A phenylalanine on a β-strand, with a leucine and a valine nearby and acidic residues around the rim, marked the binding site on the ATP synthase epsilon chain from Pseudomonadota.

The target sequence was: MTEKIAFDLVSPERLLLSGEAEIITVPGADGDMGVMVGHMPLISTLRPGVIDVKGGTNGDERFYVTGGFVEISPGKLTVLAEEAVPVAELDAAALDLRIKNAEEDVALAKSDNERTKAQEALDYVRGLRSTL

The starting design, a 64-residue minibinder, was: SEARREIANLPPEERRKLREEIENILQRALEQRIEQGASDEAVEEVIRFRERFFRRWDRIIGPQ

Co-folded model of the target and the binder:
């Protein structure tokens, strides 16, 4: 019998995921961190990247997050992310089109502010695409 | 299983408790950075994340 850690993944706009998993890997500030029951309590910042859930209630799942915070407490992990997208929902062809459109937005930007925002949007969709 | 739910679709009491839990986590993150002597910018990063997170939350769900 494999012990599981309870976890919540919370984004304001899209998802609340509650469950249990054997191991959850998060993109921590110092690198990817695998979390299992018994892990030392901590709070840390997350970098943009993939949360990998193994042995969960719905099987194995992956989520792309744009950053946030993780808290580990006894028996529970909570992830707070501004955006969290299940990788299973992503469509490579649709993302390739979105990347093309985002690249054009960067190329057409007329101000530093507009270019910075366009580049952030491009980086986001490229991050999503990189999970496929 | 019912692992995935939209926050807007949670029972109001459950949503209120979740919001409180999130606020407590961010408060603990803020306090940790202050205790560790983090820069004003690092402390403000937590504050700005909280503002963006709950601005989106309030836009979708409404103020708590």
């Amino acid at each position: 019998m494999t012990e599981k850690i309870a976890f919540d993944l919370v984004s304001p706009e899209r998802l609340l995921l509650s469950g249990e998993a054997e191991i959850i890997t998060v993109p921590g500030a110092d690198g990817d961190m695998g979390v299992m029951v018994g892990h030392m309590p901590l709070i840390s910042t997350l970098r943009p990247g993939v949360i990998d859930v193994k042995g969960g209630t719905n099987g194995d799942e992956r989520f792309y997050v744009t950053g946030g915070f993780v808290e580990i407490s006894p028996g529970k992990l909570t992830v707070l992310a501004e955006e969290a997208v299940p990788v299973a929902e992503l469509d490579a062809a649709a993302l390739d089109l979105r990347i093309k459109n985002a690249e054009e937005d960067v190329a057409l930007a007329k101000s530093d502010n507009e270019r910075t925002k366009a580049q952030e949007a491009l980086d986001y969709v490229r991050g999503l695409r990189s999970t496929l | 299983s019912e692992a995935r739910r939209e926050i807007a679709n949670l029972p109001p009491e459950e949503r209120r408790k979740l919001r409180e839990e999130i606020e407590n986590i961010l408060q603990r993150a803020l306090e940790q950075r202050i205790e560790q002597g983090a820069s004003d910018e690092a402390v403000e990063e937590v504050i700005r994340f909280r503002e963006r997170f709950f601005r989106r939350w309030d836009r979708i769900i409404g103020p708590q």

All structures and outcomes described here were computed, and none was measured.

The binder laid two helices across the target's Phe69, Leu80 and Val10, while its N-terminal loop ran alongside the strand carrying the target's Leu16 and Ser18. Each round mutated the parent sequence, meaning the best design up to that point, and all mutations were in the binder.

The first round made R5L in the loop, where Arg5 shared a backbone hydrogen bond with the target's Leu16. The variant was predicted to come out level with the parent sequence and was not kept. Leu5 bonded to the backbone of the target's Leu15 instead, suggesting that main-chain pairing here did not need the arginine.

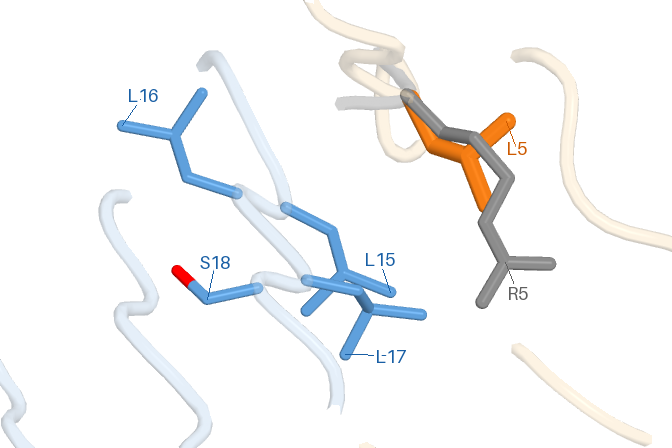
R5L beside the target's Leu15 to Ser18, with the old side chain gray, the new one orange and target residues blue. Only one of the repeated predictions is pictured each time, with dashes for its possible hydrogen bonds; the text counts only contacts that most of the models share.

Next came E6A, at a loop glutamate that only grazed the target's Glu13 and Arg14. The prediction rated it equivalent to the parent sequence, which stayed. Ala6 made no lasting contact, and the binder's Leu18 came away from the target's Val10. The glutamate had apparently contributed little in this pose.

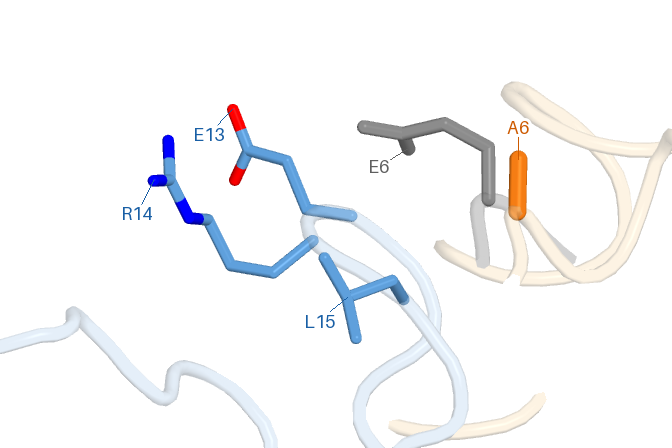
E6A near the target's Glu13, Arg14 and Leu15.

The third round combined F49K and F53Y in the second helix. Phe49 had rested on the target's Gly68, Phe69, Leu80 and Glu82, and Phe53 on its Ser11, Pro12 and Ala81. Adding the pair was expected to weaken binding, and both were dropped. Lys49 lay against the target's Thr45 and Phe69, while Tyr53 hydrogen-bonded to its Val10 backbone and touched Pro12, Leu80, Ala81 and Glu82. The binder's Glu21 also lost its salt bridge to the target's Lys76. Putting a charge on a hydrophobic patch was a plausible cost, though neither mutation was tried alone.

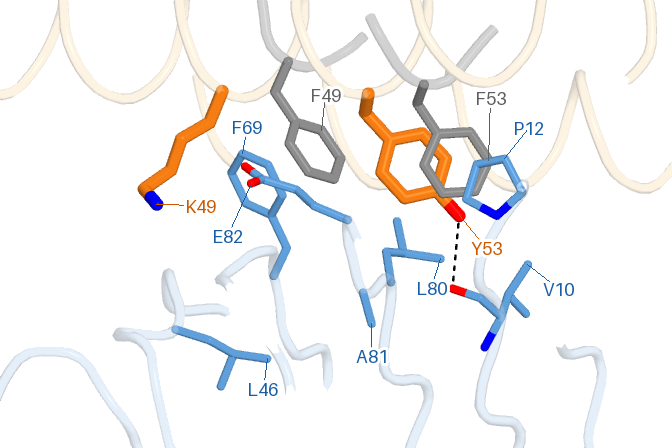
F49K and F53Y among target residues including Val10, Pro12, Phe69 and Leu80.

The fourth round paired E2G, at a loop residue with no stable contact, with V46P, at a second-helix valine touching the target's Phe69. With these, the binder was predicted to grip the target better, and this became the parent sequence. Gly2 formed a backbone hydrogen bond with the target's Ser18, and Pro46 stayed against Phe69. Glycine's flexibility, or the removal of a negative charge near an acidic surface, may have helped, but the proline's share could not be separated.

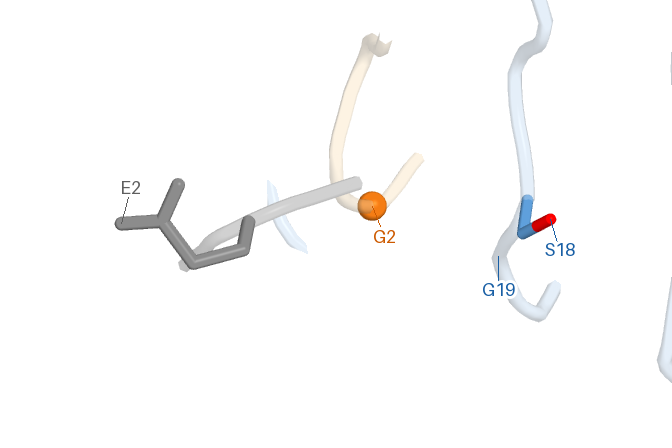
E2G by the target's Ser18 and Gly19, with the old binder laid onto the new pose.

R4P then replaced a loop arginine that lay on the target's Leu17, Phe63 and Pro86 and formed a salt bridge with its Glu61. This binder was modelled as binding more tightly, and the mutation was carried forward. Pro4 settled on the target's Leu16, and the loop's pairing shifted. Backbone hydrogen bonds from the binder's Ala3 and Arg5 to the target's Ser18 and Leu16 gave way to bonds from Arg5 and Ile7 to the target's Leu15 and Glu13, and the binder's Glu6 now leaned on the target's Arg14. Proline restricts the backbone, and probably favored a loop shape that fitted this stretch of strand.

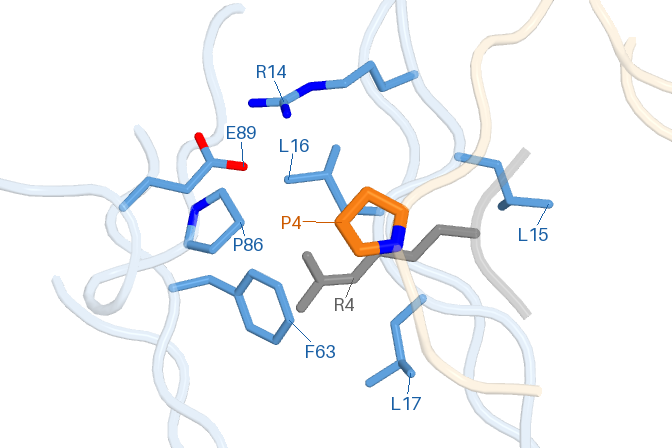
R4P with the target's Arg14 to Leu17, Phe63, Pro86 and Glu89.

In the first helix, I22T altered a residue resting on the target's Leu80. Predicted binding afterward appeared unchanged, and Ile22 stayed. Thr22 still reached Leu80, presumably because threonine, also β-branched, retains a methyl group for the contact.

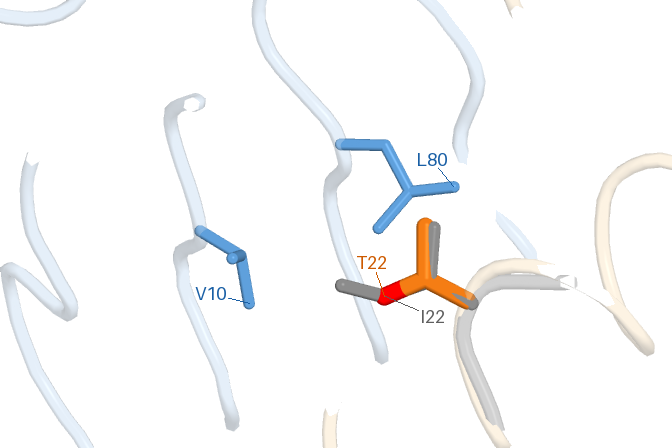
I22T beside the target's Val10 and Leu80.

The seventh round made L18F, where the first-helix leucine touched the target's Val10. It was expected to come out behind the parent sequence and was set aside. Phe18 met the target's Asp8 and Leu15 as well as Val10, so touching more residues was no advantage in itself. The larger ring may have sat poorly beside the aspartate.

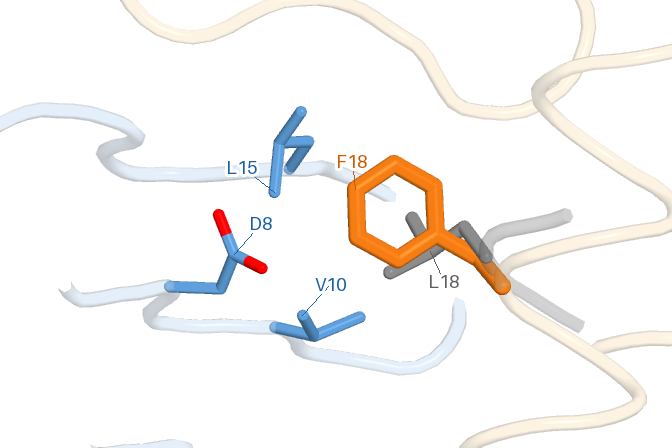
L18F with the target's Asp8, Val10 and Leu15.

L26F made the same exchange at a first-helix leucine spanning the target's Phe69 and Leu80. Against the parent sequence it was computed to be equivalent, and it was not adopted. Phe26 kept only Leu80, while the binder's Arg33 lost its hydrogen bond to the target's Thr45 and Arg52 stopped leaning on the target's Glu82. The contacts did not explain why these losses were tolerated.

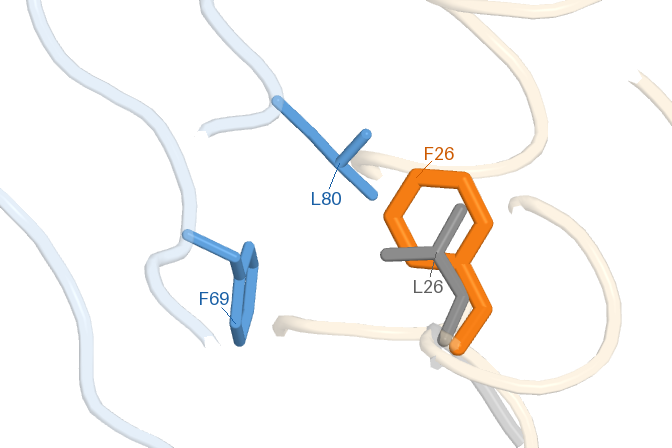
L26F next to the target's Phe69 and Leu80.

Back in the loop, A3V enlarged an alanine that just brushed the target's Leu16 and Asn58. Adding it was predicted to make binding weaker, so Ala3 remained. Val3 only skimmed Leu16, and the binder's Phe53 gained contact with the target's Ala81. Neither change accounted for the result, though a bigger side chain might have disturbed the loop's shape.

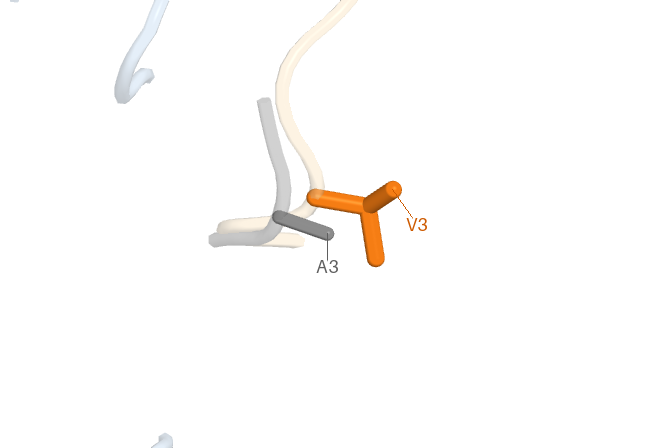
A3V, with no target residue close enough to be drawn.

The tenth round brought E21H and P63N. Glu21, in the first helix, formed a salt bridge with the target's Lys76 but sat near the like charge of its Asp8; Pro63, in the tail, had no regular partner. The modelled grip on the target was about the same, and neither was kept. His21 hydrogen-bonded to the target's Thr78, and Asn63 remained free. The new bond and the relief of repulsion may have offset the lost salt bridge.

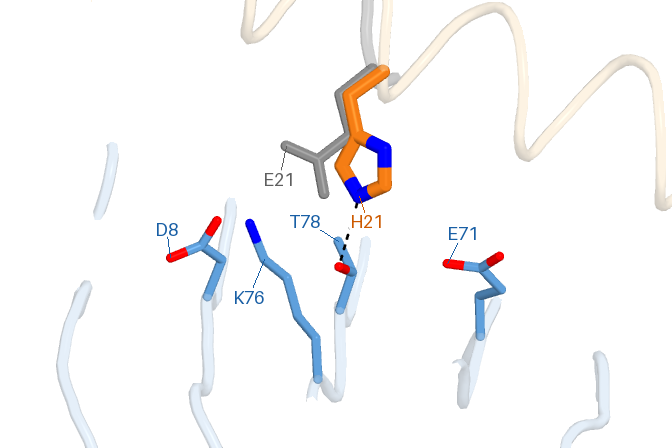
E21H among the target's Asp8, Glu71, Lys76 and Thr78.

E21H returned with A8G, again removing the glutamate near the target's Asp8 and Lys76, along with a loop alanine that made no lasting contact. This variant was predicted to bind much like the parent sequence, which was retained. His21 again found the target's Thr78, Gly8 stayed unengaged, and the binder's Ile7 slipped off the target's Leu15. The repeat supported an even trade at position 21.

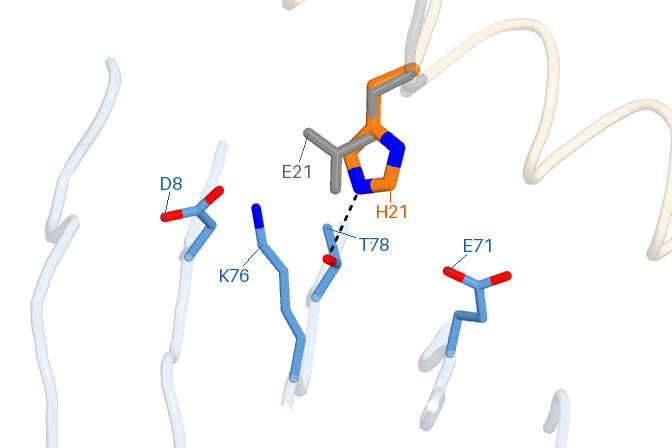
E21H in this variant, with the target's Asp8, Glu71, Lys76 and Thr78.

R52K changed a second-helix arginine that both lay against the target's Glu82 and paired with its charge. Computed binding seemed unchanged, and Arg52 stayed. Lys52 kept the salt bridge without the packing, suggesting that either positive side chain could serve.

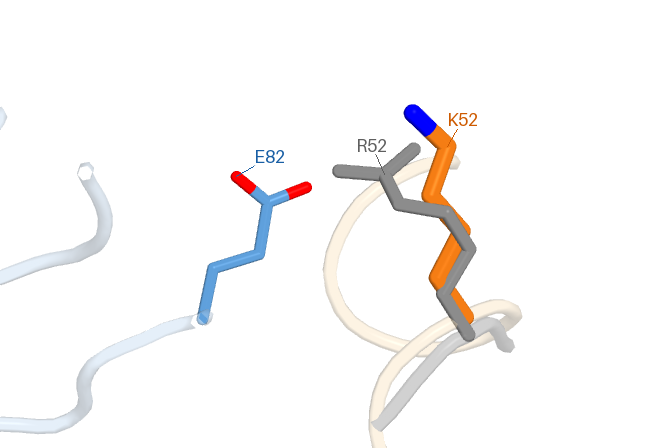
R52K opposite the target's Glu82.

The thirteenth round joined F49P, at the ring covering the target's Gly68, Phe69, Leu80 and Glu82, with I60A, at a second-helix residue touching its Glu13. The pair was predicted to fall behind the parent sequence and was discarded. Ala60 still reached Glu13, but Pro49 held only Phe69. The binder's Pro46 also left Phe69, and its Arg33 lost the bond to the target's Thr45. Removing the ring and placing a proline within the helix was the likelier cause, although I60A was not tested separately.

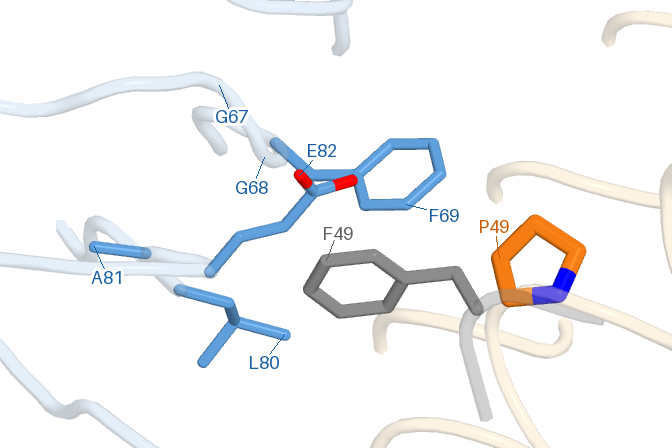
F49P against the target's Gly67 to Phe69 and Leu80 to Glu82.

G2S and R33S followed. Gly2 by now only flanked the target's Leu16, Leu17, Asn58 and Glu61, while Arg33, in the first helix, hydrogen-bonded to its Thr45 and lay on Phe69. The prediction was worse than for the parent sequence, and neither went forward. Ser2 brushed the target's Leu17, Ser18 and Asn58, Ser33 had no stable contact, and the binder's Ile7 left the target's Leu15. Serine was probably too short to replace the arginine, but the loop mutation could also have contributed.

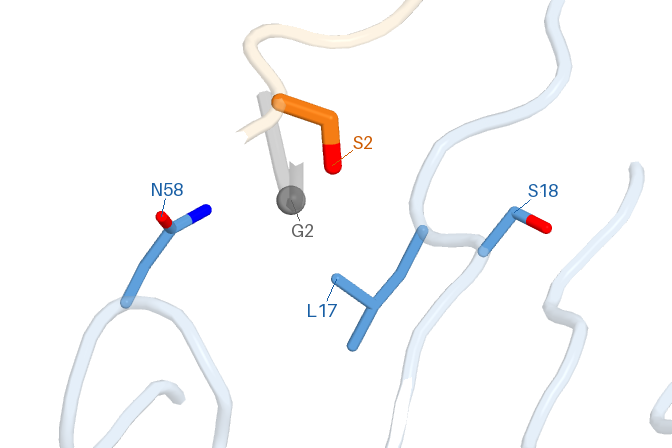
G2S near the target's Leu17, Ser18 and Asn58.

A3D revisited the alanine lightly touching the target's Leu16 and Asn58. Adding it was expected to weaken binding, and it was not retained. Asp3 made only glancing contact with those residues and the target's Leu15, which explained little. Since valine had also fared worse, size or backbone preference seemed a better explanation than charge alone.

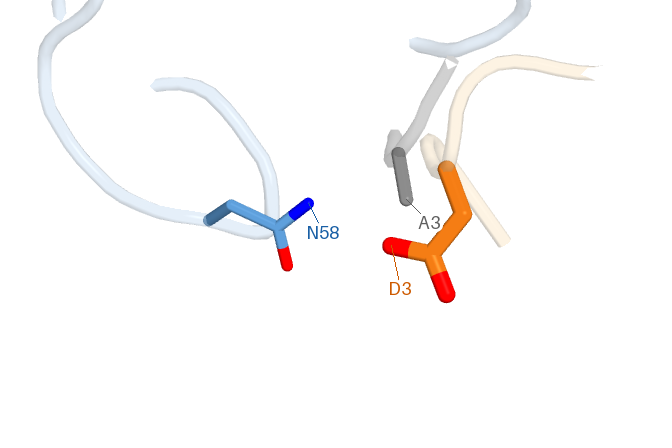
A3D beside the target's Asn58.

The sixteenth round made F49A alone, at the residue seated on the target's Gly68, Phe69, Leu80 and Glu82. With it, the binder was predicted to grip the target far worse, so Phe49 stayed. Ala49 reached only Phe69, and the binder's Arg52 no longer lay against Glu82. This isolated the importance of position 49, where a methyl group presumably left bare much of the surface that the ring had buried.

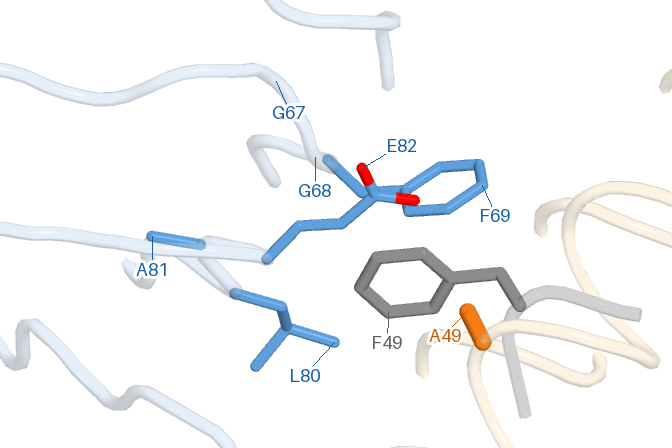
F49A with target residues including Gly68, Phe69, Leu80 and Glu82.

R33L and F49W then changed both the arginine on the target's Thr45 and Phe69 and that same phenylalanine. This binder was modelled as binding more loosely, and the parent sequence stood. Leu33 made no lasting contact, whereas Trp49 kept the phenylalanine's partners and added the target's Ala81; the binder's Arg52 again lost its packing against Glu82. The missing arginine, the bulkier ring or both could have been responsible.

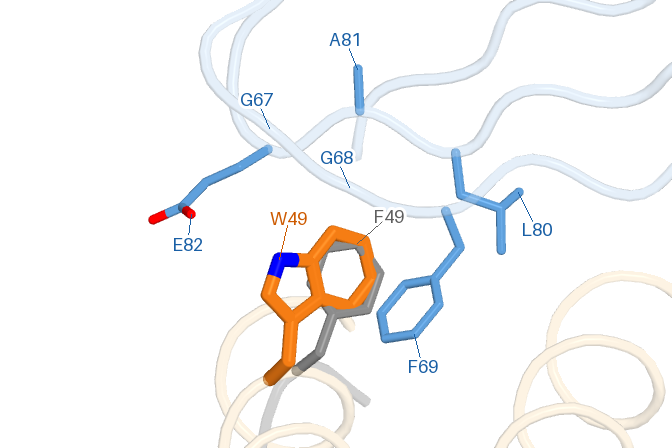
F49W with target residues including Gly68, Phe69, Leu80, Ala81 and Glu82.

The best design overall came from the fifth round, carried E2G, R4P and V46P, and was predicted to bind far better than the start, with a confidently modelled interface.

Its sequence was: SGAPREIANLPPEERRKLREEIENILQRALEQRIEQGASDEAVEEPIRFRERFFRRWDRIIGPQ

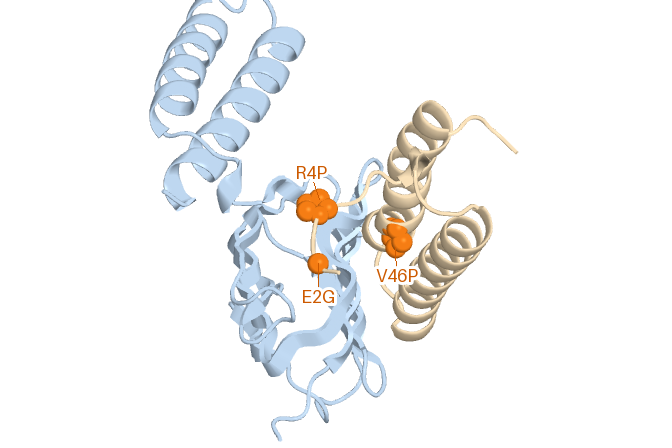
The whole final complex, with the target pale blue, the binder pale orange and the side chains that differ from the start as orange spheres.

Taken together, the predictions favored a binder that covered the target's Gly68, Phe69 and Leu80 with a phenylalanine at position 49. Every variant that replaced it fared worse, although only alanine was tried alone. Around it, the binder's Leu18, Ile22, Ile25, Leu26, Pro46 and Phe53 supplied hydrophobic contact, with threonine tolerated at 22 and phenylalanine at 26. At the rim, the best design set Arg28, Arg52 and Arg56 against the target's glutamates, with lysine serving equally at 52 and histidine able to stand in for Glu21. It also kept Arg33 reaching the target's Thr45 and Phe69, and both double mutants lacking that arginine fell behind.

Along the target's Glu13 to Leu16, the predictions favored a loop paired through its backbone, with proline at binder position 4 and a small alanine at 3; Gly2 and Pro46 were supported only as a pair. They argued against valine or aspartate at 3, phenylalanine at 18 and, most strongly, shrinking the ring at 49 to a methyl group.